# Designing an antibody Fv against an actinomycete carrier domain

The starting design is an antibody Fv that sits against a largely helical face of its target, a carrier domain-containing protein from Actinomycetes.

Target sequence: MTDTPSERPGADQIAAGVTAFLHERVKVTPDPEQDLFAAGLVSSMFAMELVVHLEREHDIVIAGPDLVLDNFRSVRRMTDLVLRLREEPVASGA

Starting design: VH: EVQLVQSGAEVKKPGESLKISCKGSGYTFTDSIIGWVRQMPGKGLEWMGMIYVGLDVSYYSEKFKVQVTISADKSISTAYLQWSSLKASDTAMYYCARDEPSESSYFDYWGQGTLVTVSS VL: DIVMTQTPLSLSVTPGQPASISCRSSQSFEEEVLQRLLHWYLQKPGQSPQLLIYELSNRFSGVPDRFSGSGSGTDFTLKISRVEAEDVGVYYCMQNQLALITFGQGTKVEIK

Numbering runs sequentially along each chain, not by an antibody scheme. Binder residues carry a VH or VL label, and unlabelled residues are the target's. VH covers M45, M48 and E49, while VL lies across a hydrophobic patch around L69 and reaches F37 and R73.

Every structure and binding outcome here is predicted rather than measured. Each design is compared with the parent sequence, meaning the best one so far.

1. VL L98Q replaces a CDR-L3 leucine nestled among A47, L67, V68, L69 and F72. How does it change binding? Prediction: it erodes binding. The design cannot be placed reliably on the target. The likely reason is that glutamine brings a polar amide into a hydrophobic pocket, where it would shed water with little in return.

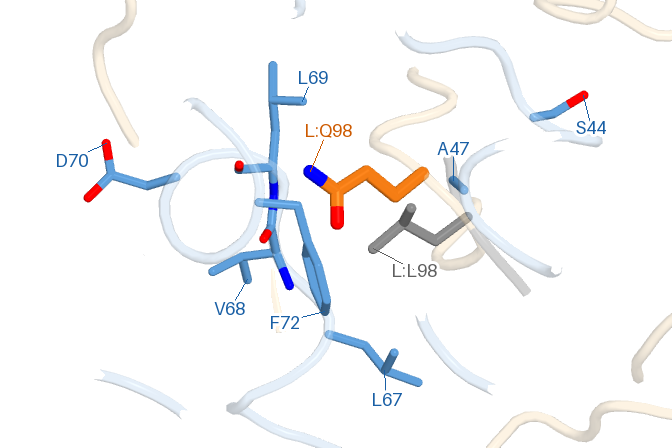
VL L98Q near A47, L67, V68, L69 and F72, with the old side chain gray, the new one orange and target residues blue. These views use one predicted model apiece and draw its polar contacts as dashes; the text goes by what most predictions agree on, which may be fewer bonds.

2. In VH P101Q with VL R36E, the CDR-H3 proline rests on M45 and makes a backbone hydrogen bond to S43, while the CDR-L1 arginine has no consistent contact. Is this design worth pursuing? Prediction: no, it binds worse. Its pose is uncertain. Losing proline may loosen CDR-H3, but that cannot be separated from the charge reversal.

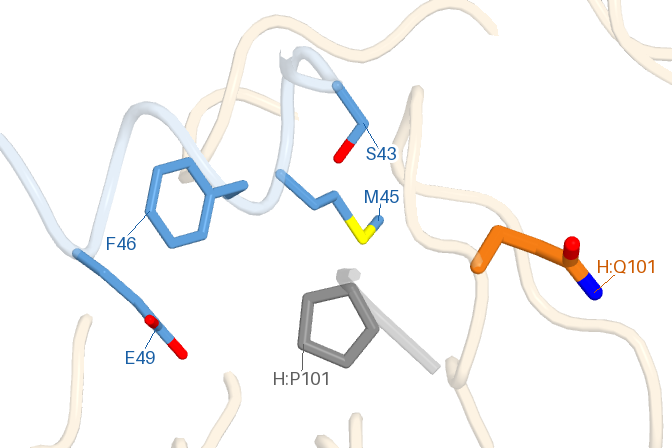
VH P101Q laid onto the parent's pose, near S43, M45, F46 and E49.

3. VH V57M with VL L37T changes a CDR-H2 valine with no regular target partner and a CDR-L1 leucine that grazes S44 and L69. Is complex formation favored or disfavored? Prediction: disfavored. No dependable pose emerges, and the sparse original contacts do not explain the loss.

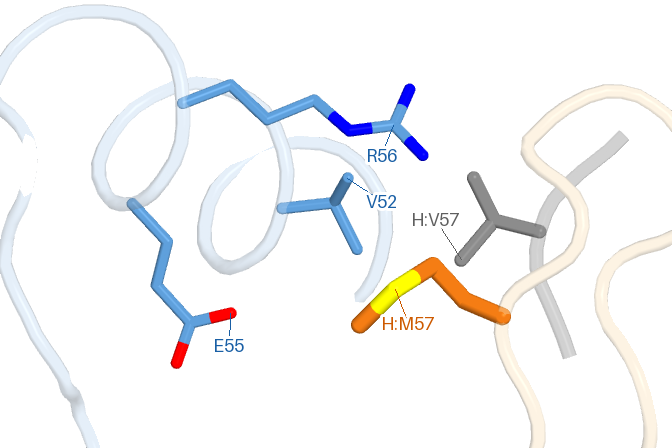
VH V57M beside V52, E55 and R56.

4. VH Y52E with VL L34V/L37F alters a CDR-H2 tyrosine lying against M48 and two CDR-L1 leucines, the first resting on L69 and the second brushing S44 and L69. Does this make a better binder? Prediction: no, a worse one. The new contacts are uncertain. A carboxylate beside methionine is a plausible cost, though the reshaped VL side chains could also contribute.

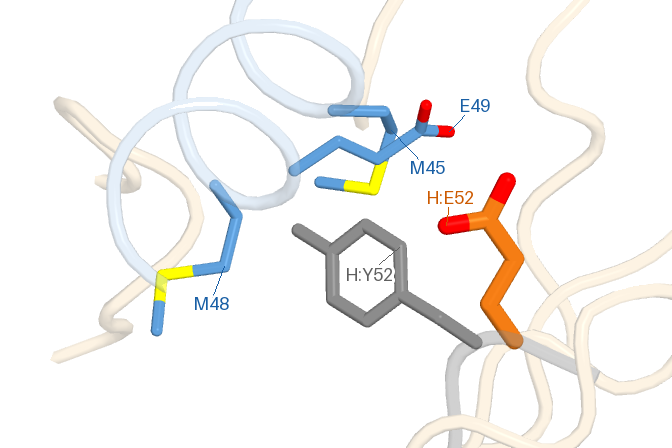
VH Y52E beside M45, M48 and E49.

5. VH Y52R changes only that tyrosine on M48. Does it undermine what the parent sequence does well? Prediction: yes, it weakens binding. The Fv finds no convincing placement. Both charges have now appeared here in poorer designs, which suggests that M48 prefers an uncharged, hydrophobic neighbor.

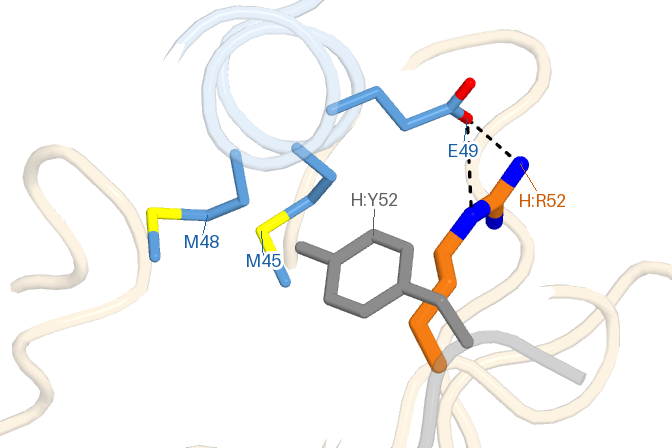
VH Y52R beside M45, M48 and E49.

6. VH S105T/Y106W with VL L34V enlarges a CDR-H3 serine that skims S44 and a tyrosine with no lasting contact, and shortens the leucine on L69. What happens to binding? Prediction: it declines. Without a trustworthy pose, crowding in CDR-H3 and reduced reach toward L69 both remain possible causes.

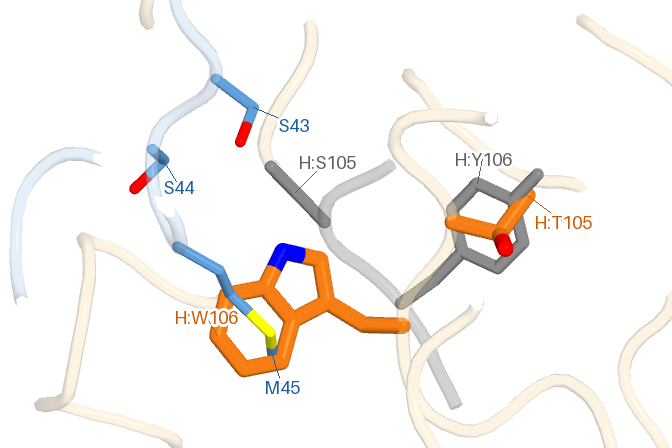
VH S105T/Y106W laid onto the parent's pose, near S43, S44 and M45.

7. VH L55K replaces the CDR-H2 leucine that leans on E49. Is it worth pursuing for binding? Prediction: no, it binds less well. Lysine beside glutamate sounds attractive, but no reliable pose supports a salt bridge. Lost hydrophobic packing or repulsion from nearby R25 and R56 may outweigh the attraction.

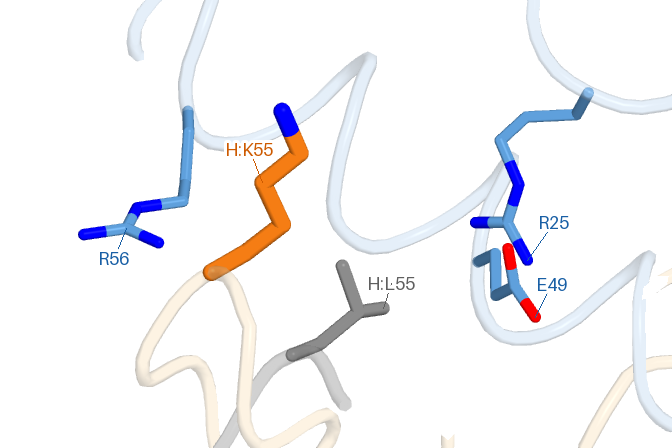
VH L55K among R25, E49 and R56.

8. VH Y52E/Y59L with VL E31Y replaces both CDR-H2 tyrosines on M48, plus a CDR-L1 glutamate that pairs with R73 but lies near the like-charged D35. Do these mutations favor the complex? Prediction: they disfavor it. The binding mode is unresolved. Any relief near D35 is probably outweighed by giving up the salt bridge, disturbing the packing around M48, or both.

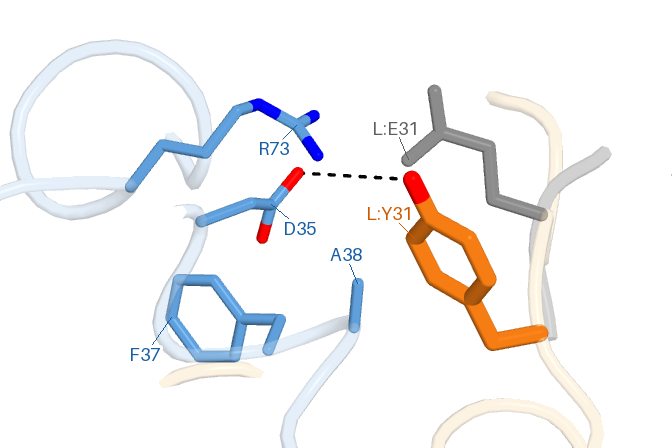
VL E31Y near D35, F37, A38 and R73.

9. VH Y52L/L55Y swaps the tyrosine on M48 and the leucine on E49, still in the starting design. Does the swap make a better binder? Prediction: yes, a far better one, and it becomes the parent sequence. VH L52 contacts M48 and E49, while VH Y55 lies across E49 and V52 and makes a backbone hydrogen bond to R56. VH M50 now meets M48, and VH P101 adds F46 and E49. The large ring seems to fit better at its new position, though neither mutation is tested alone.

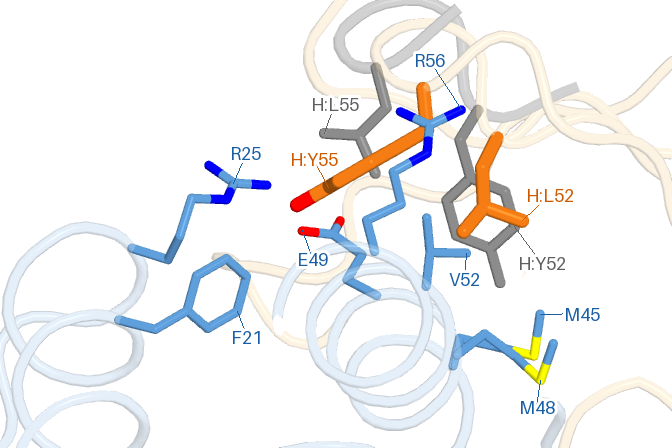
VH Y52L/L55Y with target residues including M48, E49, V52 and R56.

10. VL R36N shortens an arginine that, in the new parent sequence, hydrogen-bonds to the backbone of F37. Does it undermine the interface? Prediction: yes, binding suffers. VL N36 holds no stable contact, and VH D99 loses touch with M45. Asparagine can donate hydrogen bonds too, but is probably too short to make this one.

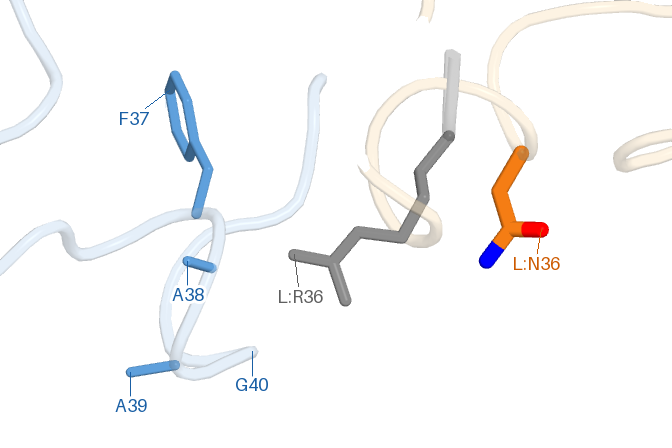
VL R36N near F37, A38, A39 and G40.

11. VH S102L replaces a CDR-H3 serine in only glancing contact with R25, V26 and F46. How does binding respond? Prediction: it gets a large boost, and the mutation is carried forward. Leucine settles against R25 and F46, and VH Y55 gains a hydrogen bond to E49, although VH P101 loses its E49 contact. The larger side chain likely fills space between the phenyl ring and the hydrocarbon part of the arginine.

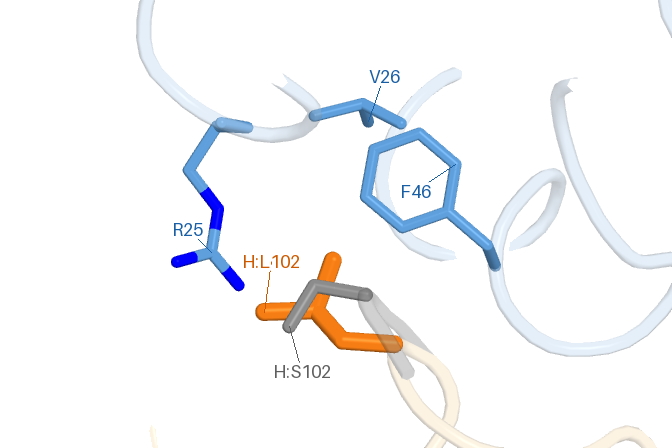
VH S102L beside R25, V26 and F46.

12. VH P101F replaces the proline that now touches both M45 and F46 and has a backbone hydrogen bond to S43. Is this one worth pursuing? Prediction: no, it binds far worse. Phenylalanine keeps the S43 and M45 contacts but loses F46, while VH L52 parts from E49 and VH L102 from R25. Together with the glutamine design, this suggests that proline's compact, rigid ring helps seat the loop.

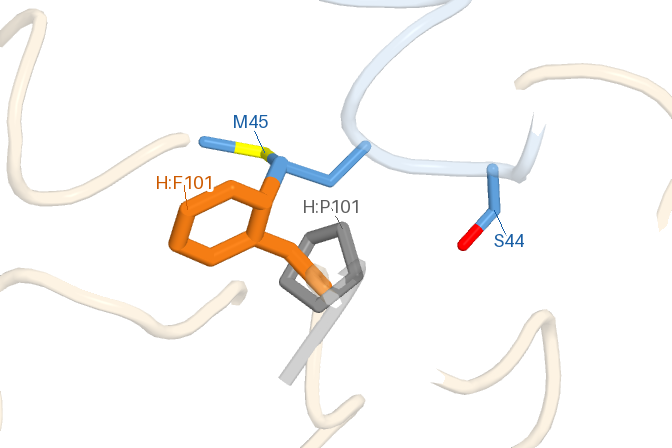
VH P101F near S44 and M45, with the parent laid onto the new pose.

13. VL E31D shortens the acidic side chain paired with R73. Is complex formation favored or disfavored? Prediction: neither, it is about the same, so the parent sequence stays. Aspartate keeps the salt bridge. VL V33 picks up R73 and VL L34 picks up L69, while VL L98 loses a backbone hydrogen bond to S44. Charge appears to matter more than length here.

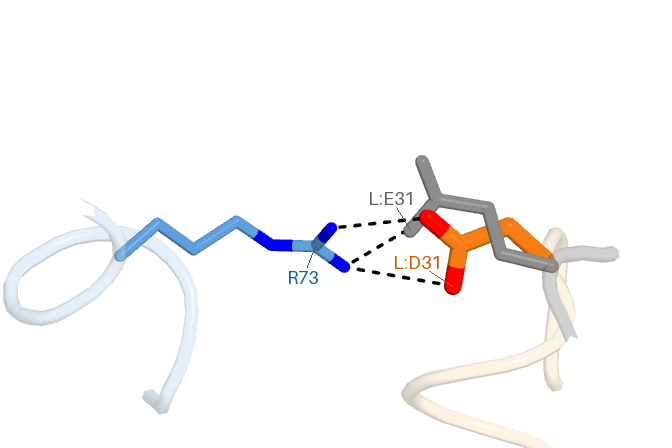
VL E31D beside R73.

14. VH D99N with VL E31D/I101V repeats that mutation at the R73 salt bridge, neutralizes a CDR-H3 aspartate lying against M45, and trims a CDR-L3 isoleucine that just reaches M45. Is the result a better binder? Prediction: yes, and all three mutations enter the parent sequence. VH N99 stays on M45 and VL D31 on R73, while VL V101 has no persistent contact. VL V33, VL L34 and VL Q97 gain packing on R73, L69 and V68 respectively. VH L52 loses E49, and VL N96 and VL L98 lose backbone hydrogen bonds to S44. Since VL E31D alone changes little, removing a charge beside M45 is a plausible explanation, though no design isolates it.

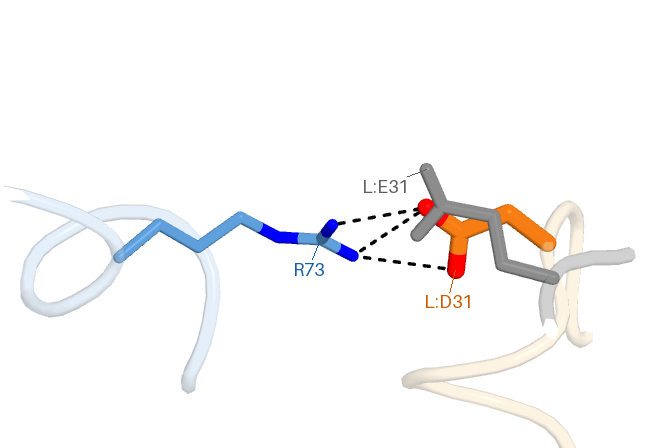
The VL E31D mutation of this design, beside R73.

15. VH G54R/S58A changes two CDR-H2 residues, neither in regular contact with the target. Does it undermine the parent sequence's binding? Prediction: no, it roughly keeps pace, and is not carried forward. VH R54 lies against R25, while VH A58 remains unengaged. The added packing may be offset by repulsion between the two arginines.

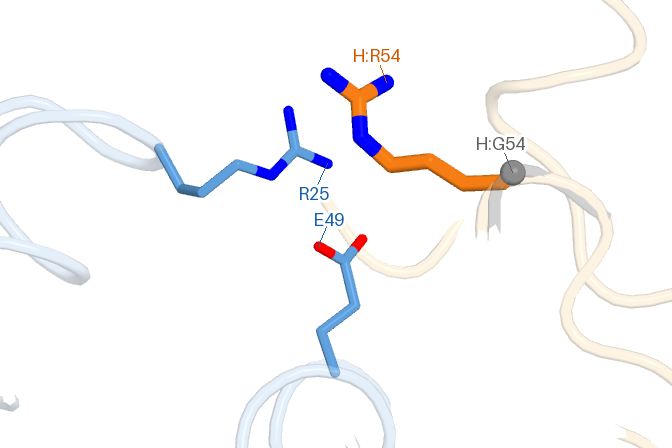
VH G54R near R25 and E49.

16. VH I33W with VL D31W/L34G replaces a CDR-H1 isoleucine now only brushing M45 and M48, the aspartate paired with R73, and the leucine on L69. What does this do to binding? Prediction: it erodes it severely. VH W33 presses on both methionines, but both VL positions lose their contacts. VH M50 and VH L52 leave M48, the latter for E49 and V52. VH Y59 gains V52, and VH Y55 loses its hydrogen bond to E49. The cost could lie in displacing CDR-H2, stripping CDR-L1 of contacts, or both.

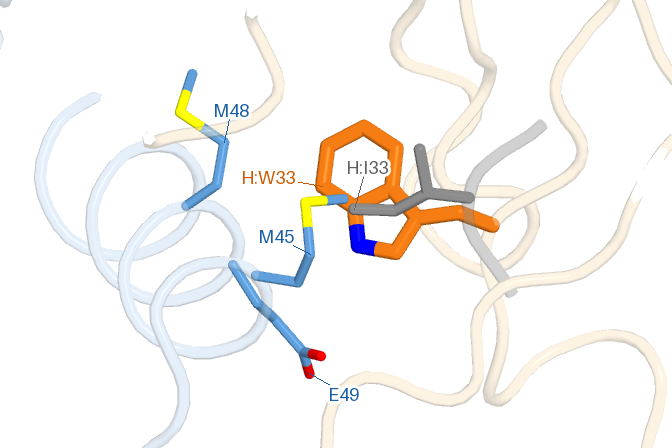
VH I33W beside M45, M48 and E49.

17. VH V57D/N99M/L102Q changes the valine that now rests on V52, the asparagine on M45, and the leucine against R25 and F46. Does it favor or disfavor the complex? Prediction: it disfavors it. VH D57 keeps V52 and forms a salt bridge with R56, VH M99 stays on M45, and VH Q102 touches V26 and F46. VH S105 gains hydrogen bonds to S44 and the M45 backbone, while VH F107 loses M45. The new polar contacts may not repay the lost hydrophobic packing, but no single mutation can be blamed.

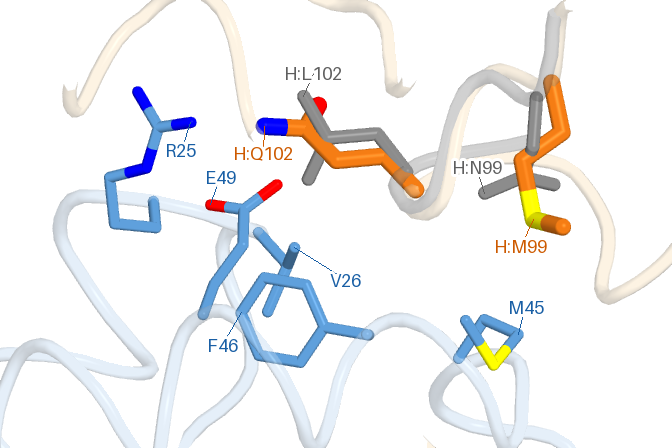
VH N99M/L102Q near R25, V26, M45, F46 and E49.

The best design overall is design 14, which carries VH Y52L/L55Y/D99N/S102L and VL E31D/I101V. It is predicted to bind far better than the start, and its interface is modelled with confidence.

Final sequence: VH: EVQLVQSGAEVKKPGESLKISCKGSGYTFTDSIIGWVRQMPGKGLEWMGMILVGYDVSYYSEKFKVQVTISADKSISTAYLQWSSLKASDTAMYYCARNEPLESSYFDYWGQGTLVTVSS VL: DIVMTQTPLSLSVTPGQPASISCRSSQSFEDEVLQRLLHWYLQKPGQSPQLLIYELSNRFSGVPDRFSGSGSGTDFTLKISRVEAEDVGVYYCMQNQLALVTFGQGTKVEIK

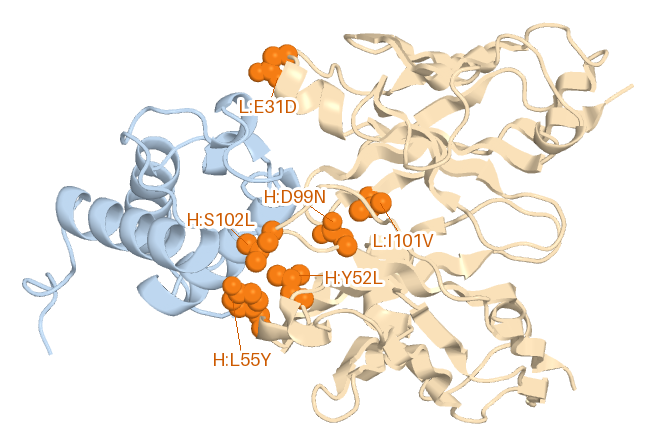
The final complex, with the target pale blue, the binder pale orange and side chains that differ from the start as orange spheres.

What does this target want from a binder? The predictions favor a close-fitting, largely hydrophobic center. Leucine at VL 98 fills the pocket formed by A47, M48, L67, V68, L69 and F72, flanked by VL L34 and VL Q97 on L69. VH M50, VH L52, VH Y59 and VL A99 surround M48, and leucine at VH 52 works well paired with tyrosine at VH 55, which spans E49, V52 and R56. In CDR-H3, the predictions favor proline at VH 101 over M45 and F46, leucine at VH 102 against R25 and F46, and possibly a neutral amide at VH 99.

Around the rim, they favor polar partners that can reach: arginine at VL 36 for the F37 backbone, and either acidic residue at VL 31 for R73. On the other chain, the unchanged VH D31 pairs with R25 in the final model.

The predictions argue against a polar side chain at VL 98, charge at VH 52, lysine at VH 55, replacing VH P101 and shortening VL R36. They also suggest caution about adding bulk or salt bridges when the price is packing that is already in place.